Side-chain changes in a minibinder against Corynebacterium BioD

The site on ATP-dependent dethiobiotin synthetase BioD from Corynebacterium posed a problem of mixed chemistry. A helix presented leucines and a methionine right beside glutamates, while the neighboring loops offered prolines, other nonpolar side chains and exposed backbone. A binder had to cover greasy surface without stranding polar groups away from water or a partner. All structures and binding effects described here were computed, and none was measured.

The target sequence was: MPFLFVSGTGTGVGKTFSTAVLVRYLADQGHDVLPVKLVQTGELPGEGDIFNIERLTGIAGEEFARFKDPLAPNLAARREGVEPIQFDQIISWLRGFDDPDRIIVVEGAGGLLVRLGEDFTLADVASALNAPLVIVTSTGLGSLNAAELSVEAANRRGLTVLGVLGGSIPQNPDLATMLNLEEFERVTGVPFWGALPEGLSRVEGFVEKQSFPALDAFKKPPAR

The starting binder, with 63 residues and three helices, was: GPKTMKEKADEFQAAFRAVMDKHKGELISLKDFNEAFELLQQDNPGFTVQELIDFAAREAAKQ

Co-folded model of the target and the binder:
Amino acid sequence: MPFLFVSGTGTGVGKTFSTAVLVRYLADQGHDVLPVKLVQTGELPGEGDIFNIERLTGIAGEEFARFKDPLAPNLAARREGVEPIQFDQIISWLRGFDDPDRIIVVEGAGGLLVRLGEDFTLADVASALNAPLVIVTSTGLGSLNAAELSVEAANRRGLTVLGVLGGSIPQNPDLATMLNLEEFERVTGVPFWGALPEGLSRVEGFVEKQSFPALDAFKKPPAR
Amino acid sequence: GPKTMKEKADEFQAAFRAVMDKHKGELISLKDFNEAFELLQQDNPGFTVQELIDFAAREAAKQ
Repeated sequence: MPFLFVSGTGTGVGKTFSTAVLVRYLADQGHDVLPVKLVQTGELPGEGDIFNIERLTGIAGEEFARFKDPLAPNLAARREGVEPIQFDQIISWLRGFDDPDRIIVVEGAGGLLVRLGEDFTLADVASALNAPLVIVTSTGLGSLNAAELSVEAANRRGLTVLGVLGGSIPQNPDLATMLNLEEFERVTGVPFWGALPEGLSRVEGFVEKQSFPALDAFKKPPAR
Repeated sequence: GPKTMKEKADEFQAAFRAVMDKHKGELISLKDFNEAFELLQQDNPGFTVQELIDFAAREAAKQ
């Protein structure tokens, strides 16, 4: 029952656009793909990552929880005075989508160790499902460290990282950013899949052009 | 006279941008870095990635 988690080195690294291109690629390979956003914070009703993924891919997804304030999920729930997300509820909800012919692509909130509830993180959810990860990273100065820390945190928890994807690279990158492209795979110890150019989310057909052959090892394309 | 390290670094950055433009709409990866570096080496035989790294470090130290 394949779950694929998309986590990031932090907020604003291009996780949602990265999720969209991964979802579209898997769907174009013939899989039944369900995008999932576990927790959305700080967006108006009808807005946010799961709706952006649908707009970019044509594939509707599901969302477990939504909070008004642009805070960490546990703090946002606390400020609203609502019950914090319970681990067993989110696991049961995710397993309710289970289907032998489906890939469920789960976008986290923030980074791997974000508190989704008062006593668990995104990493705990991925671990309970025995799900592999893609880590979306920034590409500029400091990004090598952030990617290495994220992969190390995943490895220490027994999680499999399939690869690192740059969520955004400037159209005219500086020398440090260009040199980082040469280093990501070496310092993280996992494949570097490349980086998504800034500003191309509005380019018609860009999402459909992207290829991720490394995902074929995760789940083989269906027979014709 | 011989080219400075800054001139070589500027050539690399121009080559990298040209490679990105050539492959517009694709992921930017190590293959694009390598293609740009090969273009740099055509005009600068024997130039290494380590020399580029050393230059970047020296420029960073001035800040």

Each round was compared with the parent, meaning the best design up to that point. Residues numbered above 160 belong to the target, and all others, including every mutated residue, belong to the binder.

Round 1 made the mutation I28V, and predicted affinity rose. In the binder loop after helix 1, Ile28 had rested against target Ile169 and Pro197 and shared a backbone hydrogen bond with Ala195. Valine, also beta-branched but one carbon smaller, kept all of this, while Phe33 lost its contact with Glu182. The contacts did not explain the gain. Val28 was carried forward.

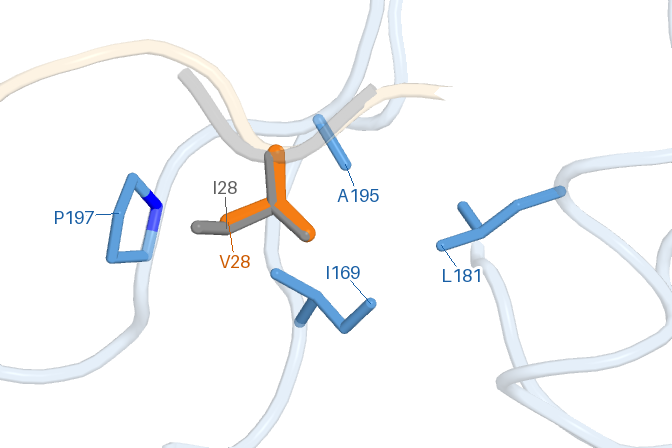
I28V beside Ile169, Ala195 and Pro197, with the old side chain in gray, the new one in orange and target residues in blue. The close-ups each come from a single predicted structure, whose polar contacts are dashed; a bond that most other predictions lack is treated as absent in the text.

Round 2 combined A9L, V28I and A56L, and ranked far lower. In the parent, Ala9 on helix 1 only grazed target Leu175, and Ala56 on helix 3 sat against it. The variant could not be placed reliably on the target. Since V28I merely restored the starting residue, crowding by the new leucines near Leu175 was a plausible cause, though neither was tested alone. The parent stayed.

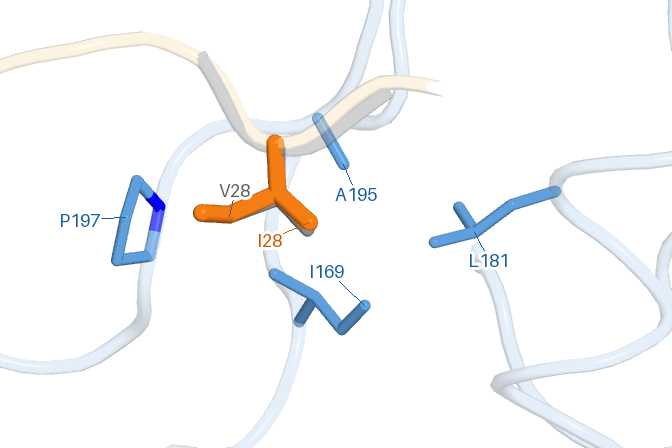
V28I with target Ile169, Ala195 and Pro197.

With F12V, L30I and L52K in round 3, predicted binding was much weaker, and the set was dropped. Phe12 on helix 1 had covered target Leu175 and Met178, Leu30 on helix 2 had leaned on Glu182, and Leu52 on helix 3 had brushed Leu175 and Leu179. No trustworthy pose emerged. Removing a ring and putting a charge near the target's leucines may both have hurt.

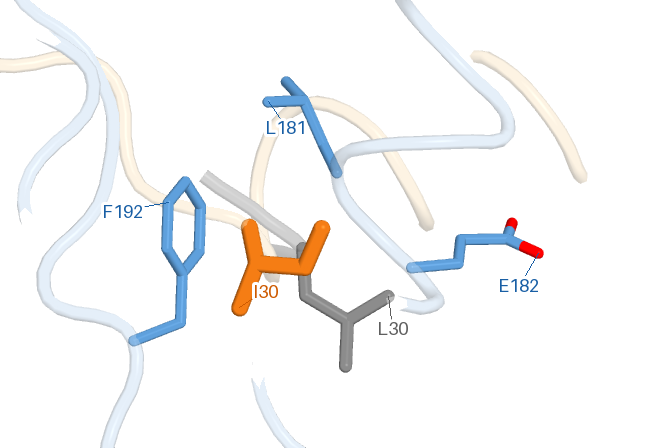
L30I near target Leu181, Glu182 and Phe192.

Round 4 brought Q13L, R17L and F33R, which were computed to be strongly unfavorable. On helix 1, Leu13 touched Leu175 and Met178 but could not replace the glutamine's hydrogen bond to the Pro173 backbone, and Leu17 gave up the arginine's hydrogen bond to Asn172. On helix 2, Arg33 formed a salt bridge with Glu182 but abandoned the phenylalanine's contacts with Met178 and Leu179. The new ion pair apparently did not repay the combined losses, and none of the mutations was kept.

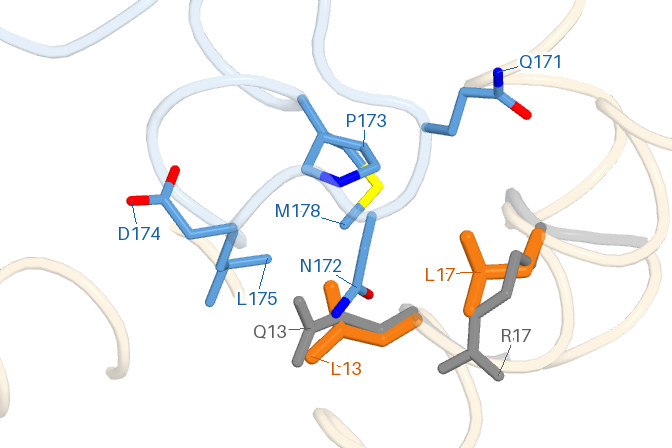
Q13L and R17L facing target Asn172, Pro173, Leu175 and Met178.

In round 5, F33H was made alone, and predicted affinity fell. Where Phe33 had lain against Met178 and Leu179, histidine only skimmed those residues and Glu182. Its ring is smaller and more polar, so the result suggested that this spot needed substantial nonpolar surface, beyond simply being aromatic. Phe33 remained.

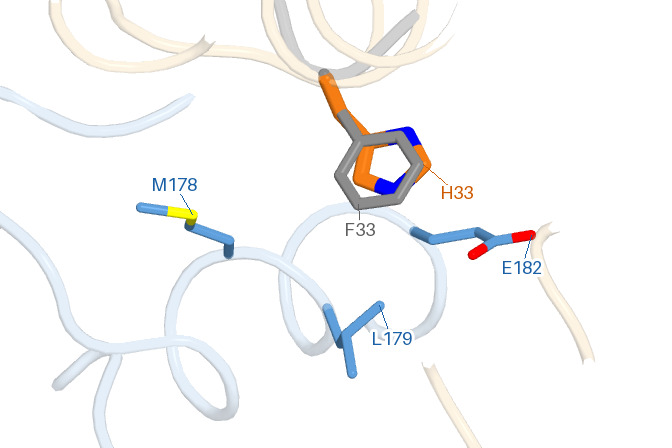
F33H opposite target Met178, Leu179 and Glu182.

Round 6 paired K24R with A56L and ranked far below the parent, which was retained. Loop position 24 hardly reached target Leu200 with either side chain. Leu56 kept the alanine's contact with Leu175 and added Leu179, so the contacts alone did not account for the drop. A leucine might have strained the close approach of helix 3, which would also fit round 2.

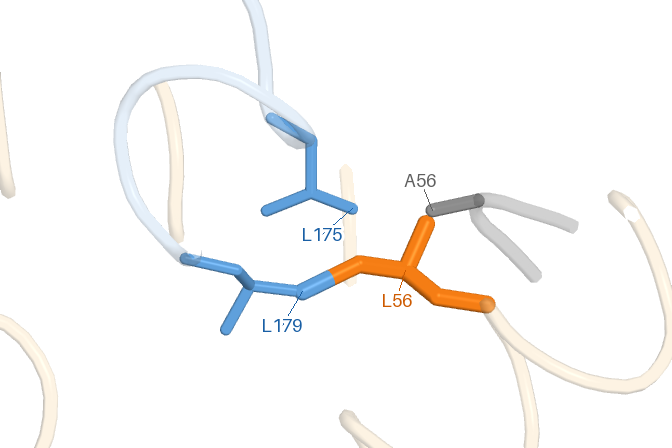
A56L next to target Leu175 and Leu179.

For L30F, I53F and F55H in round 7, predicted affinity fell sharply. Phe30 still met Glu182, and Phe53 on helix 3 still met Leu179, but His55 lost the phenylalanine's hold on Leu175. Leu27 gained Trp193, yet helix 1 loosened: Phe12 left Leu175, Gln13 left Met178 and Phe16 left Leu181. The added bulk or the loss of Phe55 may have shifted the whole binder. The variant was discarded.

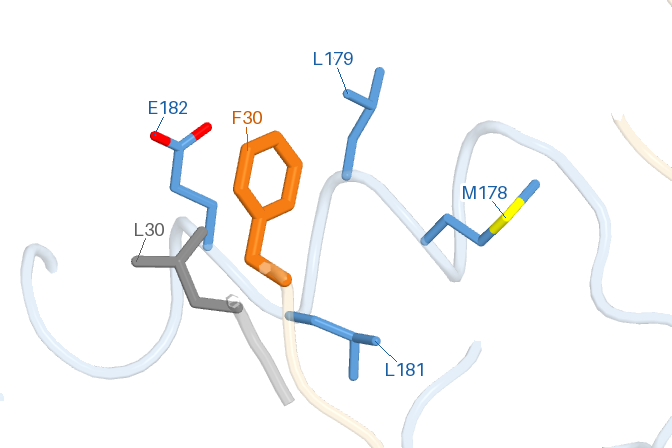
L30F among target Met178, Leu179, Leu181 and Glu182.

Round 8 tried F16Y and F33D, and predicted binding was far weaker. In the parent, Phe16 on helix 1 spanned Pro173, Met178 and Leu181, and Phe33 covered Met178 and Leu179. The variant had no dependable pose. Aspartate was a reasonable suspect, since it removed a ring and brought negative charge near Glu182, but the tyrosine hydroxyl could also have contributed. Both phenylalanines stayed.

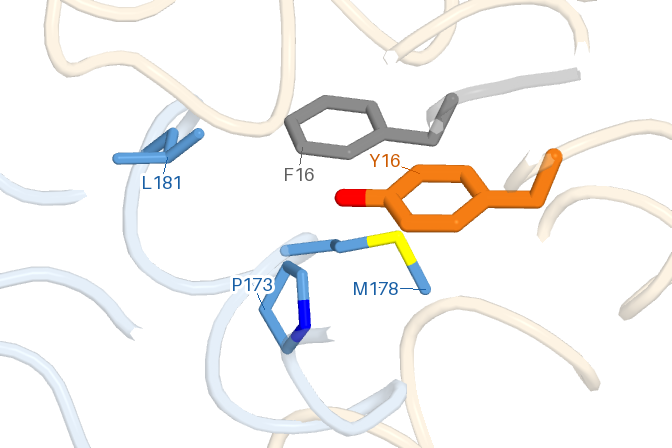
F16Y, with the variant laid onto the parent's pose, beside target Pro173, Met178 and Leu181.

The round 9 set, F16W, G25S and V28F, was computed to be highly unfavorable and was not adopted. Again the binder could not be positioned with confidence. The mutations enlarged Phe16 where it met Pro173, Met178 and Leu181, Val28 where it met Ile169 and Pro197, and loop residue Gly25, whose backbone bonded to Gln210. Overfilling the interface was one possible reading.

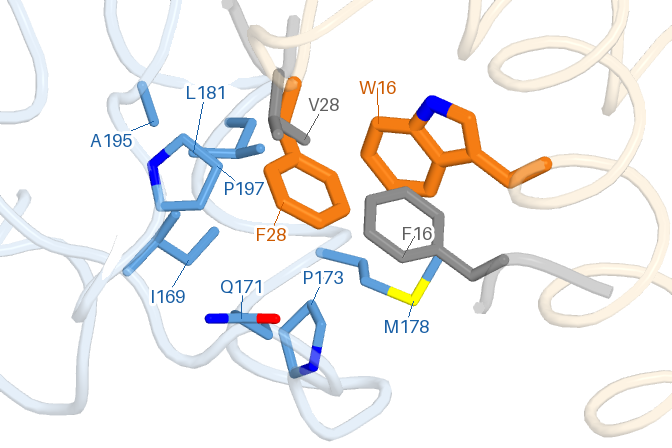
V28F and F16W with target Ile169, Pro173, Met178, Leu181 and Pro197.

Round 10 introduced R17M and I53K, and predicted affinity rose greatly. Met17 stayed against Asn172 without the arginine's hydrogen bond. Lys53 preserved the isoleucine's contact with Leu179, reached Glu183, and formed salt bridges with Glu182 and Glu183. Lysine suits such a boundary, because its hydrocarbon stem can lie on a leucine while its charged tip meets carboxylates. That was the likeliest source of the gain, although the mutations were not separated. Elsewhere, Phe33 regained Glu182, Leu52 settled onto Leu179 and Phe12 lost Leu175. This variant became the parent.

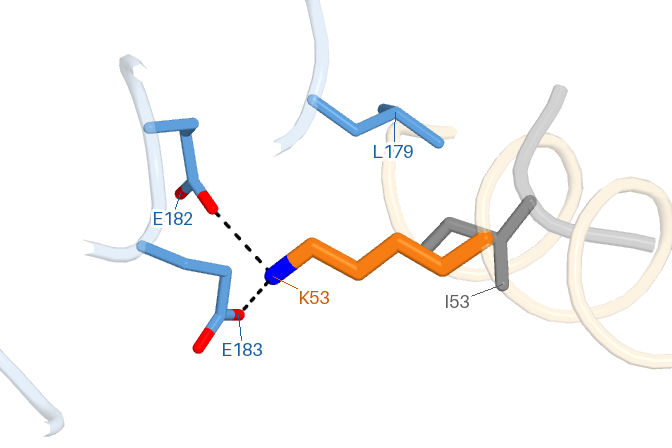
I53K alongside target Leu179, Glu182 and Glu183.

Round 11, with F16M, M17R and K53N, ranked lower. Met16 held on to Met178 but not Pro173 or Leu181, and Arg17 touched Asn172 as methionine had. The short, neutral Asn53 made no salt bridges and scarcely reached Leu179. This fitted useful roles for both Phe16 and Lys53 without dividing the cost between them, and the parent was unchanged.

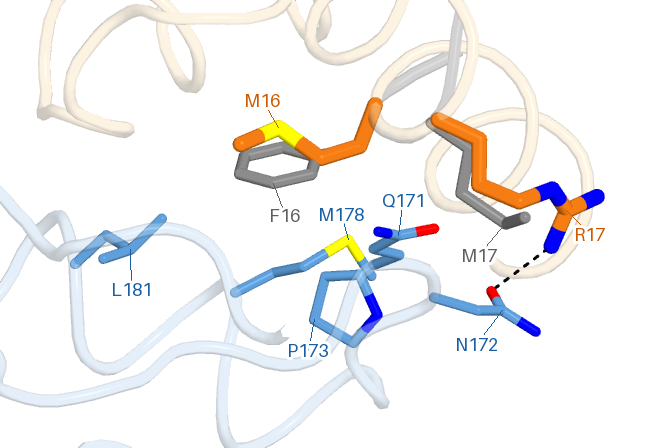
F16M and M17R near target Asn172, Pro173, Met178 and Leu181.

In round 12, F16Y and L27N gave much weaker predicted binding and were set aside. Tyr16 kept Pro173 and Met178 but lost Leu181. In the loop, Leu27 had nestled against Ala195, Leu196 and Phe212, whereas Asn27 lay on Gly194 and hydrogen bonded to the Trp193 backbone, keeping its own backbone bond to Gln210. Lys24 also gained a backbone bond to Lys209, and Val28 reached Leu181. These additions seemed a poor exchange for the lost nonpolar packing.

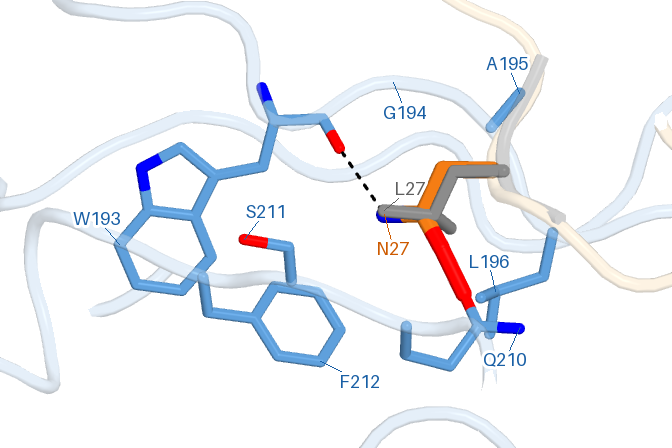
L27N with target Trp193, Gly194, Ala195, Leu196, Gln210 and Phe212.

Round 13 tested Q13I, and predicted affinity was essentially unchanged. Isoleucine lost the hydrogen bond to the Pro173 backbone, kept Met178 and added Leu175, which Phe12 also regained. Extra packing may have balanced the missing bond, which made position 13 a less likely culprit in round 4. The parent kept Gln13.

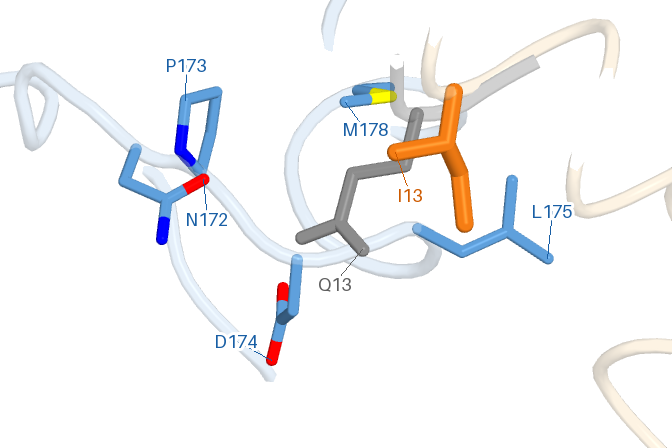
Q13I beside target Pro173, Leu175 and Met178.

L30K, in round 14, ranked about level with the parent. Lysine lay against Glu182 just as leucine had, and formed no salt bridge. Placing a positive residue near a glutamate was evidently not enough, presumably because the charged groups also had to meet. Leu30 was retained.

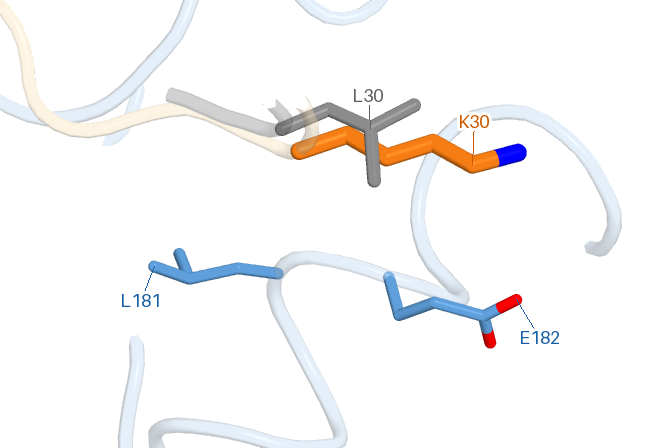
L30K next to target Leu181 and Glu182.

Round 15 made L27E and L30Q, and predicted affinity fell steeply. Glu27 kept the backbone bond to Gln210 but lost the packing against Ala195, Leu196 and Phe212. Gln30 still touched Glu182, and Glu26 picked up Lys209. Since position 30 had tolerated lysine, a carboxylate facing nonpolar surface at position 27 was the more probable cause. Neither mutation was kept.

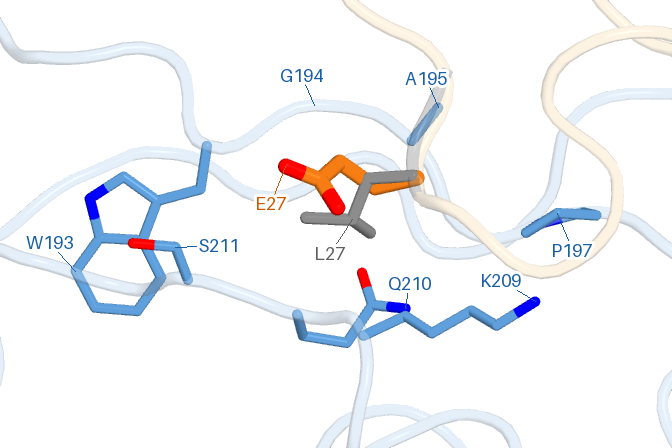
L27E near target Trp193, Ala195, Lys209 and Gln210.

Together, L27W, L30G and A56L in round 16 were computed to be very unfavorable. Trp27 kept the leucine's nonpolar partners, spread onto Leu165, Trp193 and Gly194, and both touched and hydrogen bonded to Gln210. Leu56 again added Leu179. However, Gly30 barely reached Glu182, Gly25 lost its bond to Gln210, Leu52 left Leu179 and Lys53 stopped packing against Glu183. The larger side chains may have displaced their neighbors, and glycine may have destabilized helix 2. The parent stood.

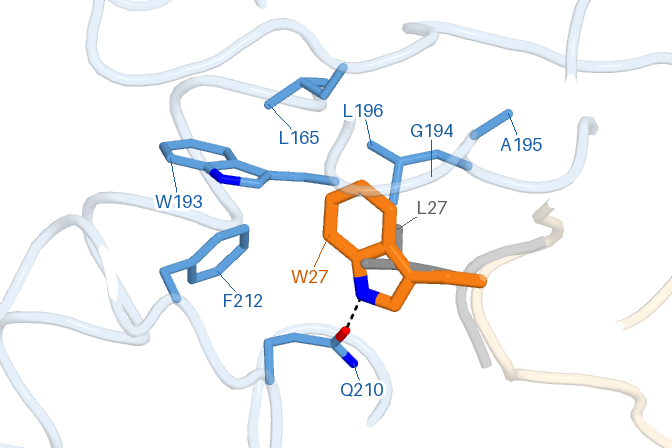
L27W amid target Leu165, Trp193, Leu196, Gln210 and Phe212.

Round 17 combined F16H, G25Y and F33L, and ranked much lower. His16 retained only Met178, and Leu33 kept Met178 and Glu182 but lost Leu179. Tyr25 preserved the backbone bond to Gln210 and reached Val203. Phe12 regained Leu175, while Leu52 lost Leu179 and Lys53 lost its packing with Glu183. Thinner coverage of the target helix was a likely reason, and the set was rejected.

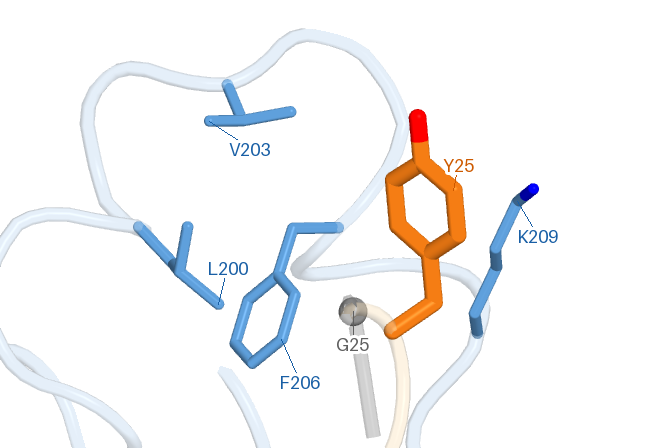
G25Y with target Leu200, Val203, Phe206 and Lys209.

With K31A, D32T and F47I in round 18, predicted binding was stronger. Positions 31 and 32 on helix 2 and position 47 in the following loop made no lasting contact with the target before or after. Elsewhere, Leu27 lost Ala195 and Leu52 lost Leu179, so the contacts offered no explanation, although an effect on the binder's own fold was possible. All three mutations were carried forward.

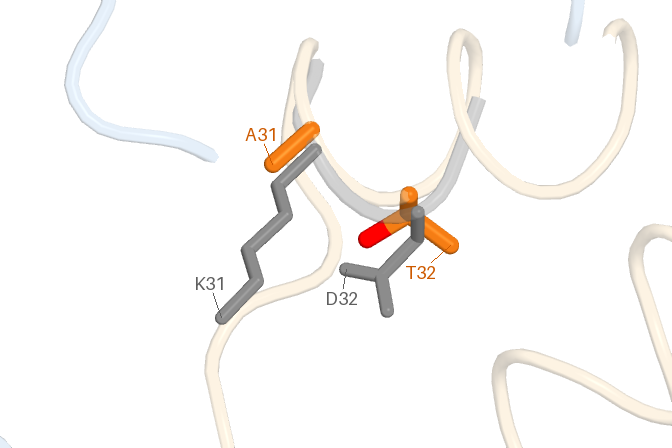
K31A and D32T, with no target residue close enough to be drawn.

The round 18 variant was the best overall and ranked far higher than the start, with a confidently predicted interface. It carried R17M, I28V, K31A, D32T, F47I and I53K.

Its sequence was: GPKTMKEKADEFQAAFMAVMDKHKGELVSLATFNEAFELLQQDNPGITVQELKDFAAREAAKQ

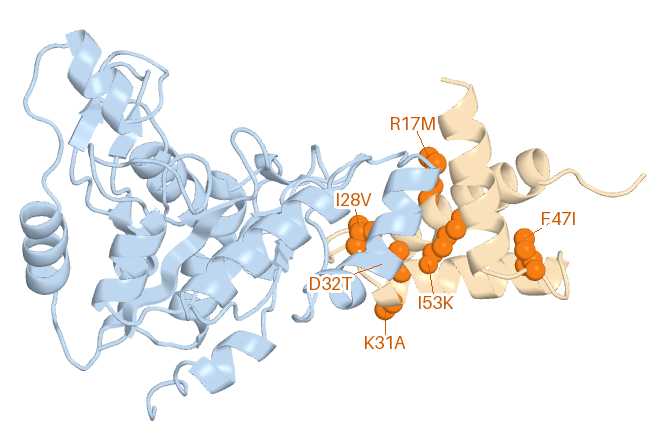
The whole final complex, with the target in pale blue, the binder in pale orange and side chains that differ from the start as orange spheres.

Taken together, the predictions favored a nonpolar face over the target helix: Phe16 across Pro173, Met178 and Leu181, Phe33 on Met178 and Leu179, Phe12 on Met178, and Phe55 with a small Ala56 at Leu175. Of these, only Phe33 was tested by a single mutation. In the binder loop, they favored leucine at 27 against Leu196 and Phe212, and valine at 28 against Ile169, with backbone bonds from Val28 to Ala195 and from Gly25 to Gln210. At the acidic edge, they favored a lysine at 53 that could cross Leu179 to reach Glu182 and Glu183, introduced alongside Met17 on Asn172. Positions 13 and 30 each tolerated a change of polarity.

The changes to avoid, judging mostly from combined mutations, were polar or charged residues at 27 and 33, replacements for Phe16, and extra bulk at 28 or 56. New hydrogen bonds and salt bridges accompanied stronger predicted binding only when the main nonpolar packing stayed in place.